# Tuning an antibody against an ArnR1-like winged helix protein

The target is an ArnR1-like winged helix-turn-helix domain-containing protein: MVLVKHYRSRIRIYFEILETIRLEGRAPPTHILYRANLSHERLQRYLAELKQVGAIEELVEDGRRWYRLTAKGANLLAALRRVIEFMEALGLPC

The starting antibody Fv, numbered sequentially along each chain: VH: EVQLVESGGGLVQPGGSLRLSCAASGFTFSDFPYHWVRQSPGKGLEWVARILPRISETRYADSVKGRFTISADTSKNTAYLQMNSLRAEDTAIYYCSRPDKKIGGTIAYWGQGTLVTVSS VL: DIQMTQSPILLSASVGDRVTITCRASQDDEIEVAWYQQRTNGSPRLLIYSNDKLQSGVPSRFSGSRSGTDFTLTISSLQPEDIADYYCQQNDDIPYTFGAGTKVEIK

In silico complex, binder last:
């Protein structure tokens, strides 16, 4: 088997973001940043993408930002989980 | 003032066990991940484990999986590293660390370290 | 795992010299690098995060930069208190990986 050098895929990064939000019900950006192991700049790009496609909503309460899943976001998370689990079962990078 | 104070290091025989503690103060404990990073002459700095206490999410380096367990007790503001089946190559100074809220996930605060020596 | 190849291993320079330490990452994607200083018997101290951002309290003679997979720490004018070991670290993906270190000494 040929060894392939890997970095974490965008699919896994989206999964980590959505899963953090699911586990917390709604999550501040810092908790998402720590779980997904991102810089502030990278997190901002991923959150903007997920918000633009309607997977997450931004809430502002008392000057603090929070994120929660939409129904589309929950469906996306379920799909990403299945893909990741399948790739891992095959020994393929994801 | 942010403080991380490691303890629990010592001399142990191969196959033995130790539990390291990282007492945290000066901030809200559950707001941050905690890392263990070790340093040895042979391997330099090596990341060992991470915990996110709020969701009990843990990650481990391959070299310690199955032997080490990271945990946290929020009521005591303390993170732990349970080290079992210790080997000579686990000999190192073990640092507890966490990021700074203002700069993202980059490790910014380090404790003073605690020495673990695994020797027959 | 992302490997960080750090050079040189040993750097001897005079006070006032510009010194440069380089790390090469084995992969080129959204990698961000941090730089740490460790004095004898001390813990690592963060100098630079996100490739080129100076940590609070770190003298401005320290700077960081990136060119492709090459990441650089520069000390514009070496001071006696800068005698230490220096490490790069990628913090894009776990496991975090560190360079092997550079010992900086005054000749």

All structures here are models, and every effect on binding is predicted from them rather than measured.

1. Relative to the starting design, our first reference, is the mutant with heavy-chain G104L + light-chain D92S a tighter or a looser binder? Far looser, by prediction. Heavy-chain G104 makes a backbone hydrogen bond to target H40, while light-chain D92 bonds through its backbone to target R8 and N37 and forms a salt bridge with R42. The mutant cannot be placed reliably on the target. Added bulk or lost charge could be responsible, but the two replacements cannot be separated.

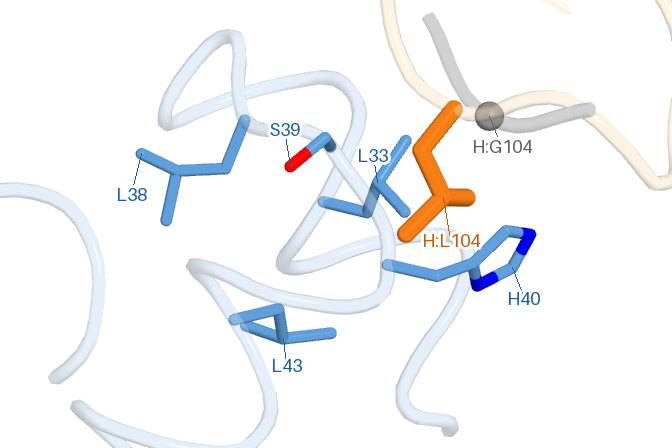
Heavy-chain G104L laid onto the reference pose near target L38, S39 and H40, with the old side chain gray, the new one orange and target residues blue. Here and below, any dashes link polar atoms that lie close in one sampled model; the text goes by what most predictions agree on, which may be fewer bonds.

2. What is the expected effect of heavy-chain K101F? It is expected to weaken binding. The lysine, in CDR-H3, only grazes target Y34 and H40, yet with phenylalanine the model finds no dependable binding mode. Such faint contacts do not explain the loss.

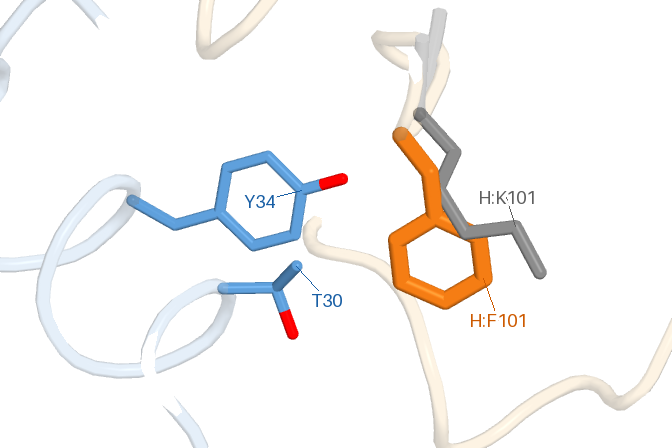
Heavy-chain K101F with target T30 and Y34.

3. Is heavy-chain R50D + light-chain D93W a poorer binder than the reference? Yes, it is predicted to be much poorer. Heavy-chain R50 hydrogen-bonds to the backbone of target Y34, and light-chain D93 to that of target R8. One replacement reverses a charge and the other puts a large ring in place of a small acid. No convincing complex emerges, and either could be the cause.

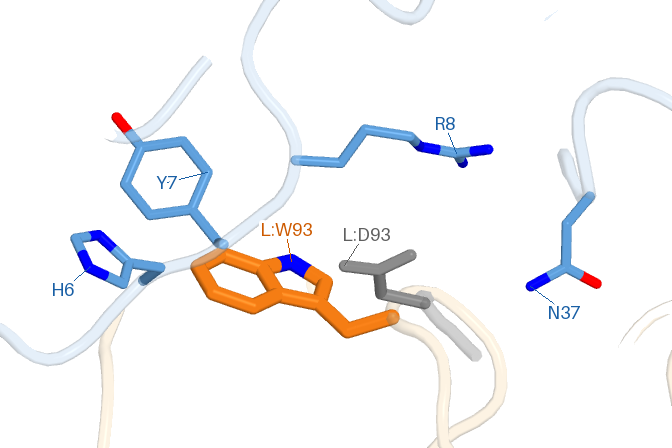
Light-chain D93W laid onto the reference pose near target H6, Y7, R8 and N37.

4. Does heavy-chain R50Y on its own bind more tightly or more loosely? Much more loosely, the model predicts. The arginine that reached the backbone of target Y34 becomes a broad, rigid ring, and the pose turns uncertain. The ring may simply fit badly at this CDR-H2 position, so the result does not prove that the hydrogen bond matters.

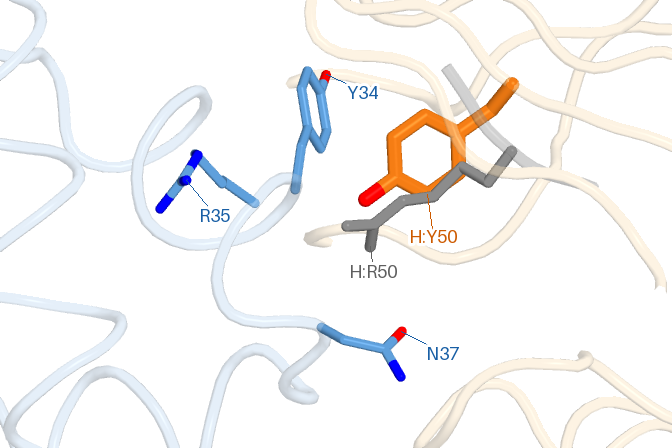
Heavy-chain R50Y with target Y34, R35 and N37.

5. What should heavy-chain I55Y do to binding? It is expected to strengthen it, and this mutant becomes the reference. Isoleucine rests against target L23 and E24. Tyrosine keeps both contacts, extends to R35 and hydrogen-bonds to E24, so a ring with a polar tip seems to suit this partly greasy, partly charged helical surface. Elsewhere, heavy-chain G105 gains a backbone bond to target L38, while heavy-chain R50 loses its bond to Y34.

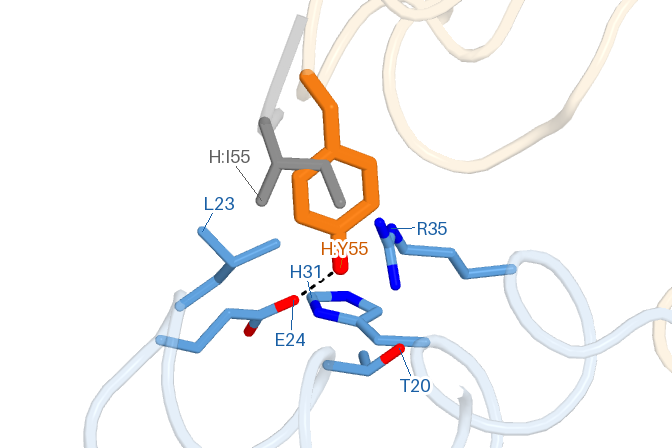
Heavy-chain I55Y with target L23, E24 and R35.

6. Does heavy-chain G104I make a poorer binder? Yes, a far poorer one in the prediction. The glycine's backbone bond to target H40 gives way to a complex that cannot be modelled with confidence. Both leucine and isoleucine here have now accompanied large losses, this time with no second replacement. CDR-H3 probably needs glycine's small size or flexibility to lie so close to the target.

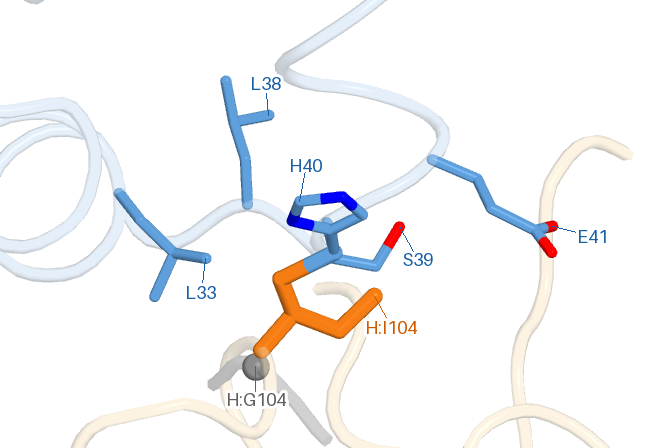
Heavy-chain G104I with target L38, S39, H40 and E41.

7. Is heavy-chain L52D + G105F tighter or looser than the reference? It is predicted to be far looser. Heavy-chain L52 lies against target Y34 and R35, and G105 pairs backbone to backbone with target L38. The mutant has no trustworthy pose. Aspartate may spoil a nonpolar contact, phenylalanine may crowd a close approach, or both.

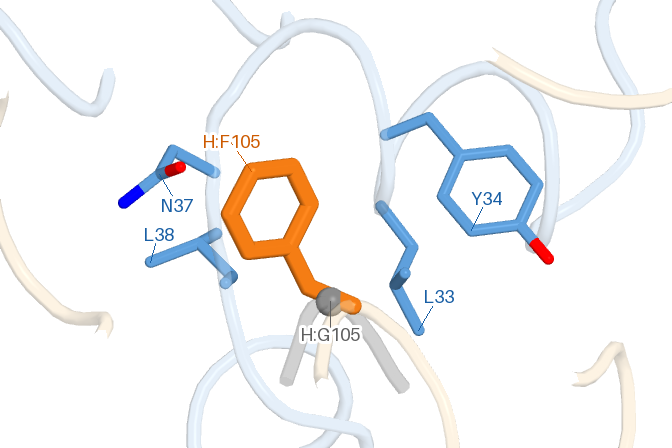
Heavy-chain G105F with target L33, Y34, N37 and L38.

8. What effect is expected from heavy-chain Y55I + light-chain D92N? Essentially none, so the reference stays. The restored isoleucine only brushes target R35, giving up tyrosine's packing and its bond to E24, although heavy-chain R54 gains a salt bridge to that glutamate. Light-chain N92 keeps the backbone bond to target R8, drops the one to N37, and meets R42 with a hydrogen bond instead of a salt bridge. Since tyrosine was an improvement, asparagine may be offsetting its removal, which suggests that light-chain position 92 can do without a charge.

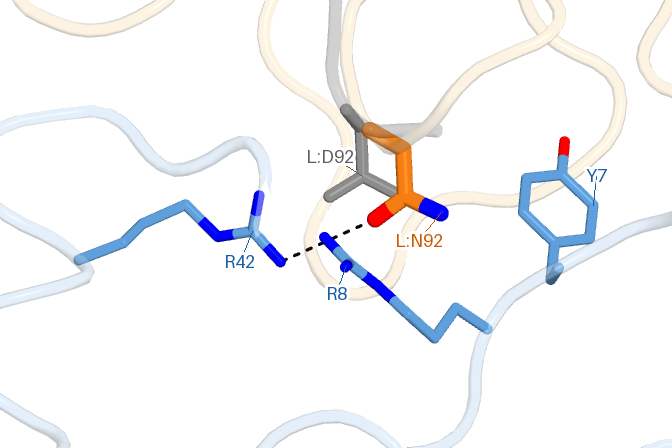
Light-chain D92N with target Y7, R8 and R42.

9. Is light-chain E30Y a poorer binder than the reference? Yes, it is computed to be poorer. In the reference, this CDR-L1 glutamate forms salt bridges with target R10, R42 and R45 and hydrogen-bonds to Y46. Tyrosine merely leans on R42. A cluster of arginines is a natural home for an acid, and a neutral ring apparently cannot make up for the lost charge pairing.

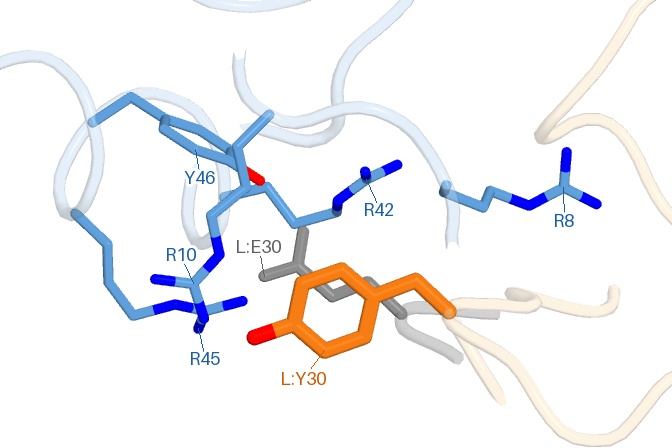
Light-chain E30Y with target R10, R42, R45 and Y46.

10. Does heavy-chain R54T + light-chain Y96L tighten or loosen binding? The prediction is that it loosens it. Heavy-chain R54 both lies against and hydrogen-bonds to target H31, whereas threonine makes no lasting contact. Light-chain Y96 engages target N37 in the same two ways, and leucine hardly reaches it. Both sites lose contacts, so the blame cannot be assigned to one.

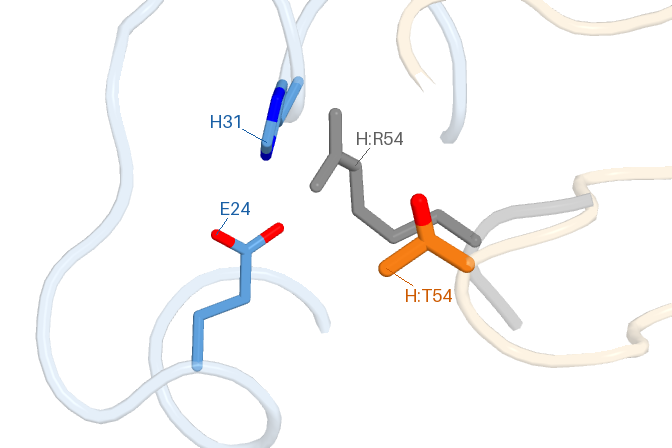
Heavy-chain R54T with target E24 and H31.

11. What is heavy-chain G105S expected to do? It should enhance predicted binding, and it is carried into the new reference. Serine retains glycine's backbone bond to target L38, adds hydrogen bonds to the backbone of L33 and L38, and nestles against N37. A small hydroxyl seems well matched to the exposed backbone where the target's helix gives way to a loop, a spot that phenylalanine may have overfilled. Farther off, light-chain D29 gains a salt bridge to target R10.

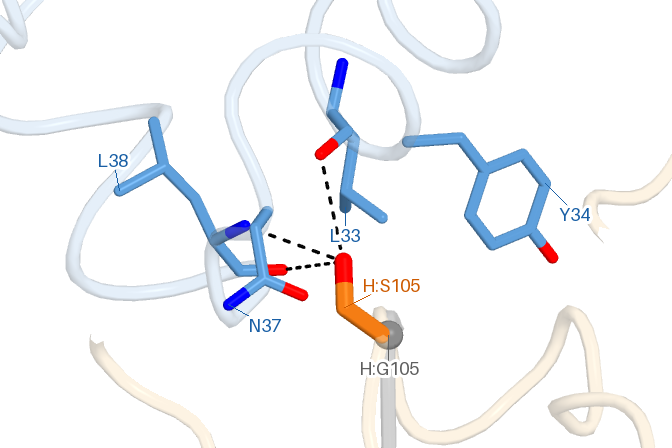
Heavy-chain G105S with target L33, N37 and L38.

12. Is heavy-chain I103V + light-chain I94F a poorer binder? No, it is predicted to be a better one, and both replacements join the reference. Heavy-chain position 103 only skims target H40 with either side chain. Light-chain I94 has no persistent contact, but phenylalanine packs against target N37. That new contact is a plausible source of the gain, though neither replacement is tested alone.

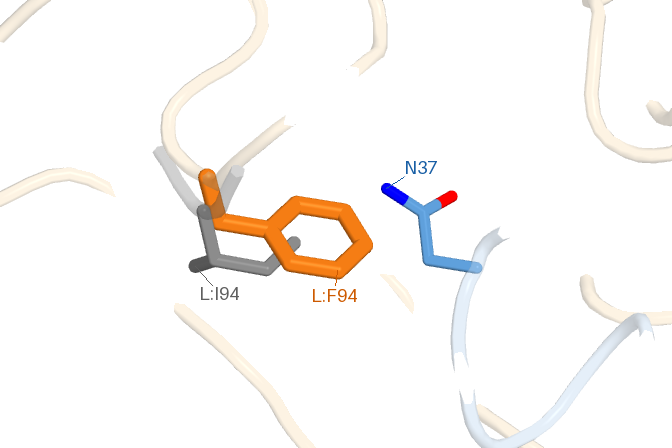
Light-chain I94F with target N37.

13. Is light-chain E32Q + Y96H tighter or looser than the reference? Looser, according to the model. Light-chain E32 hydrogen-bonds to target S39 and lies against R42, despite the like charge of nearby E41. Glutamine removes that repulsion but scarcely meets S39 or R42. Histidine at light-chain 96 keeps the hydrogen bond to target N37 without the packing, and light-chain D92 loses its backbone bond to N37. Any benefit from neutralizing the charge appears to be outweighed.

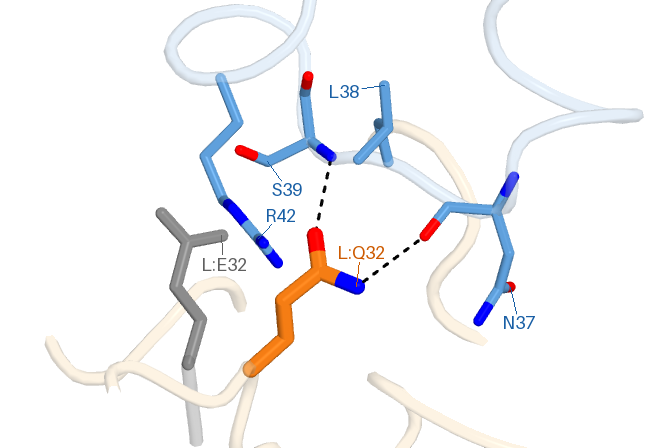
Light-chain E32Q with target S39 and R42.

14. What is the expected effect of heavy-chain R54S? Binding is expected to diminish. Serine, like threonine earlier, loses the arginine's hold on target H31, and here it is the only replacement. Heavy-chain L52 and Y55 also slip off target Y34 and L23, respectively, although heavy-chain R50 regains its bond to Y34. The long side chain probably both reaches H31 and helps seat CDR-H2.

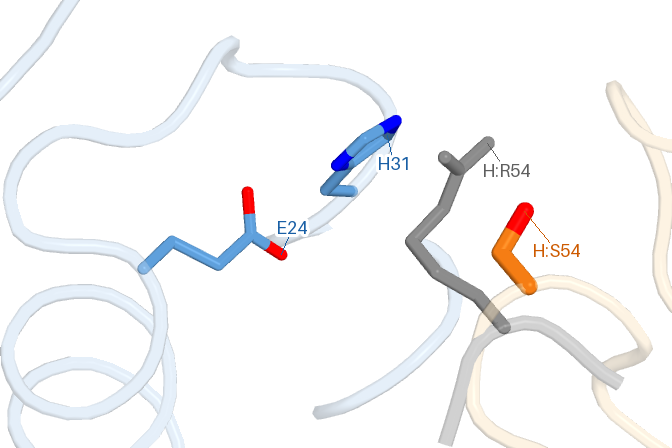
Heavy-chain R54S with target E24 and H31.

15. Is heavy-chain R50L + light-chain Y96S a poorer binder? No, it is predicted to be about equivalent, and the reference is unchanged. Heavy-chain R50 is by now only in marginal contact with target Y34, and leucine makes no stable contact. Light-chain S96 gives up tyrosine's bond and packing with target N37, while heavy-chain K101 gains a backbone bond to Y34. The contacts do not fully explain the tie, but neither original side chain seems indispensable in this setting.

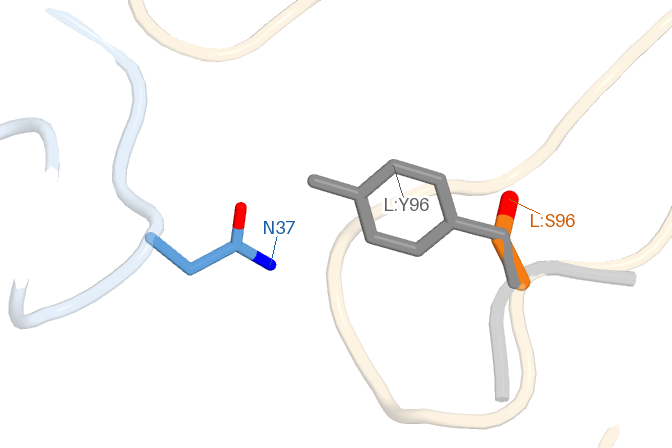
Light-chain Y96S with target N37.

The best design overall is mutant 12, which carries heavy-chain I55Y + I103V + G105S and light-chain I94F. It has a confidently modelled interface and is predicted to bind far better than the starting antibody.

Its sequence is: VH: EVQLVESGGGLVQPGGSLRLSCAASGFTFSDFPYHWVRQSPGKGLEWVARILPRYSETRYADSVKGRFTISADTSKNTAYLQMNSLRAEDTAIYYCSRPDKKVGSTIAYWGQGTLVTVSS VL: DIQMTQSPILLSASVGDRVTITCRASQDDEIEVAWYQQRTNGSPRLLIYSNDKLQSGVPSRFSGSRSGTDFTLTISSLQPEDIADYYCQQNDDFPYTFGAGTKVEIK

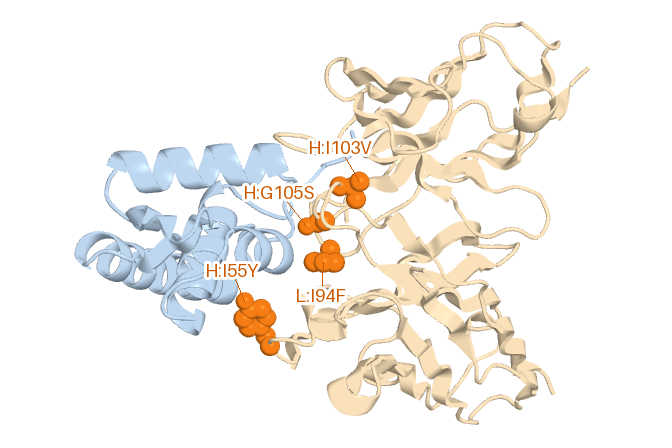
The final complex, with the target pale blue, the antibody pale orange and side chains that differ from the start as orange spheres.

So what does this target want from a binder? On its helical surface around L23, E24, H31 and R35, the predictions favor a polar-tipped aromatic at heavy-chain 55 and a long arginine at heavy-chain 54. Heavy-chain F32, P33, L52 and P99 surround target Y34, and heavy-chain E57 and R59 pair with target R35 and E16, though none of these is tested alone.

Along target L33 to H40, the predictions favor small residues in CDR-H3: glycine at heavy-chain 104 and serine at 105, whose hydroxyl can bond to the target's backbone. Target N37 is also met by the backbone of light-chain N91 and D92 and by the ring of light-chain F94, which is favored together with heavy-chain V103. The target's R10, R42 and R45 call for an acid at light-chain 30. There appears to be more latitude at light-chain 92 and 96, depending on the accompanying replacement.

The predictions argue against bulk at heavy-chain 104 and possibly 105, tyrosine at heavy-chain 50, phenylalanine at heavy-chain 101, short side chains at heavy-chain 54, and trading the charge at light-chain 30 for a ring.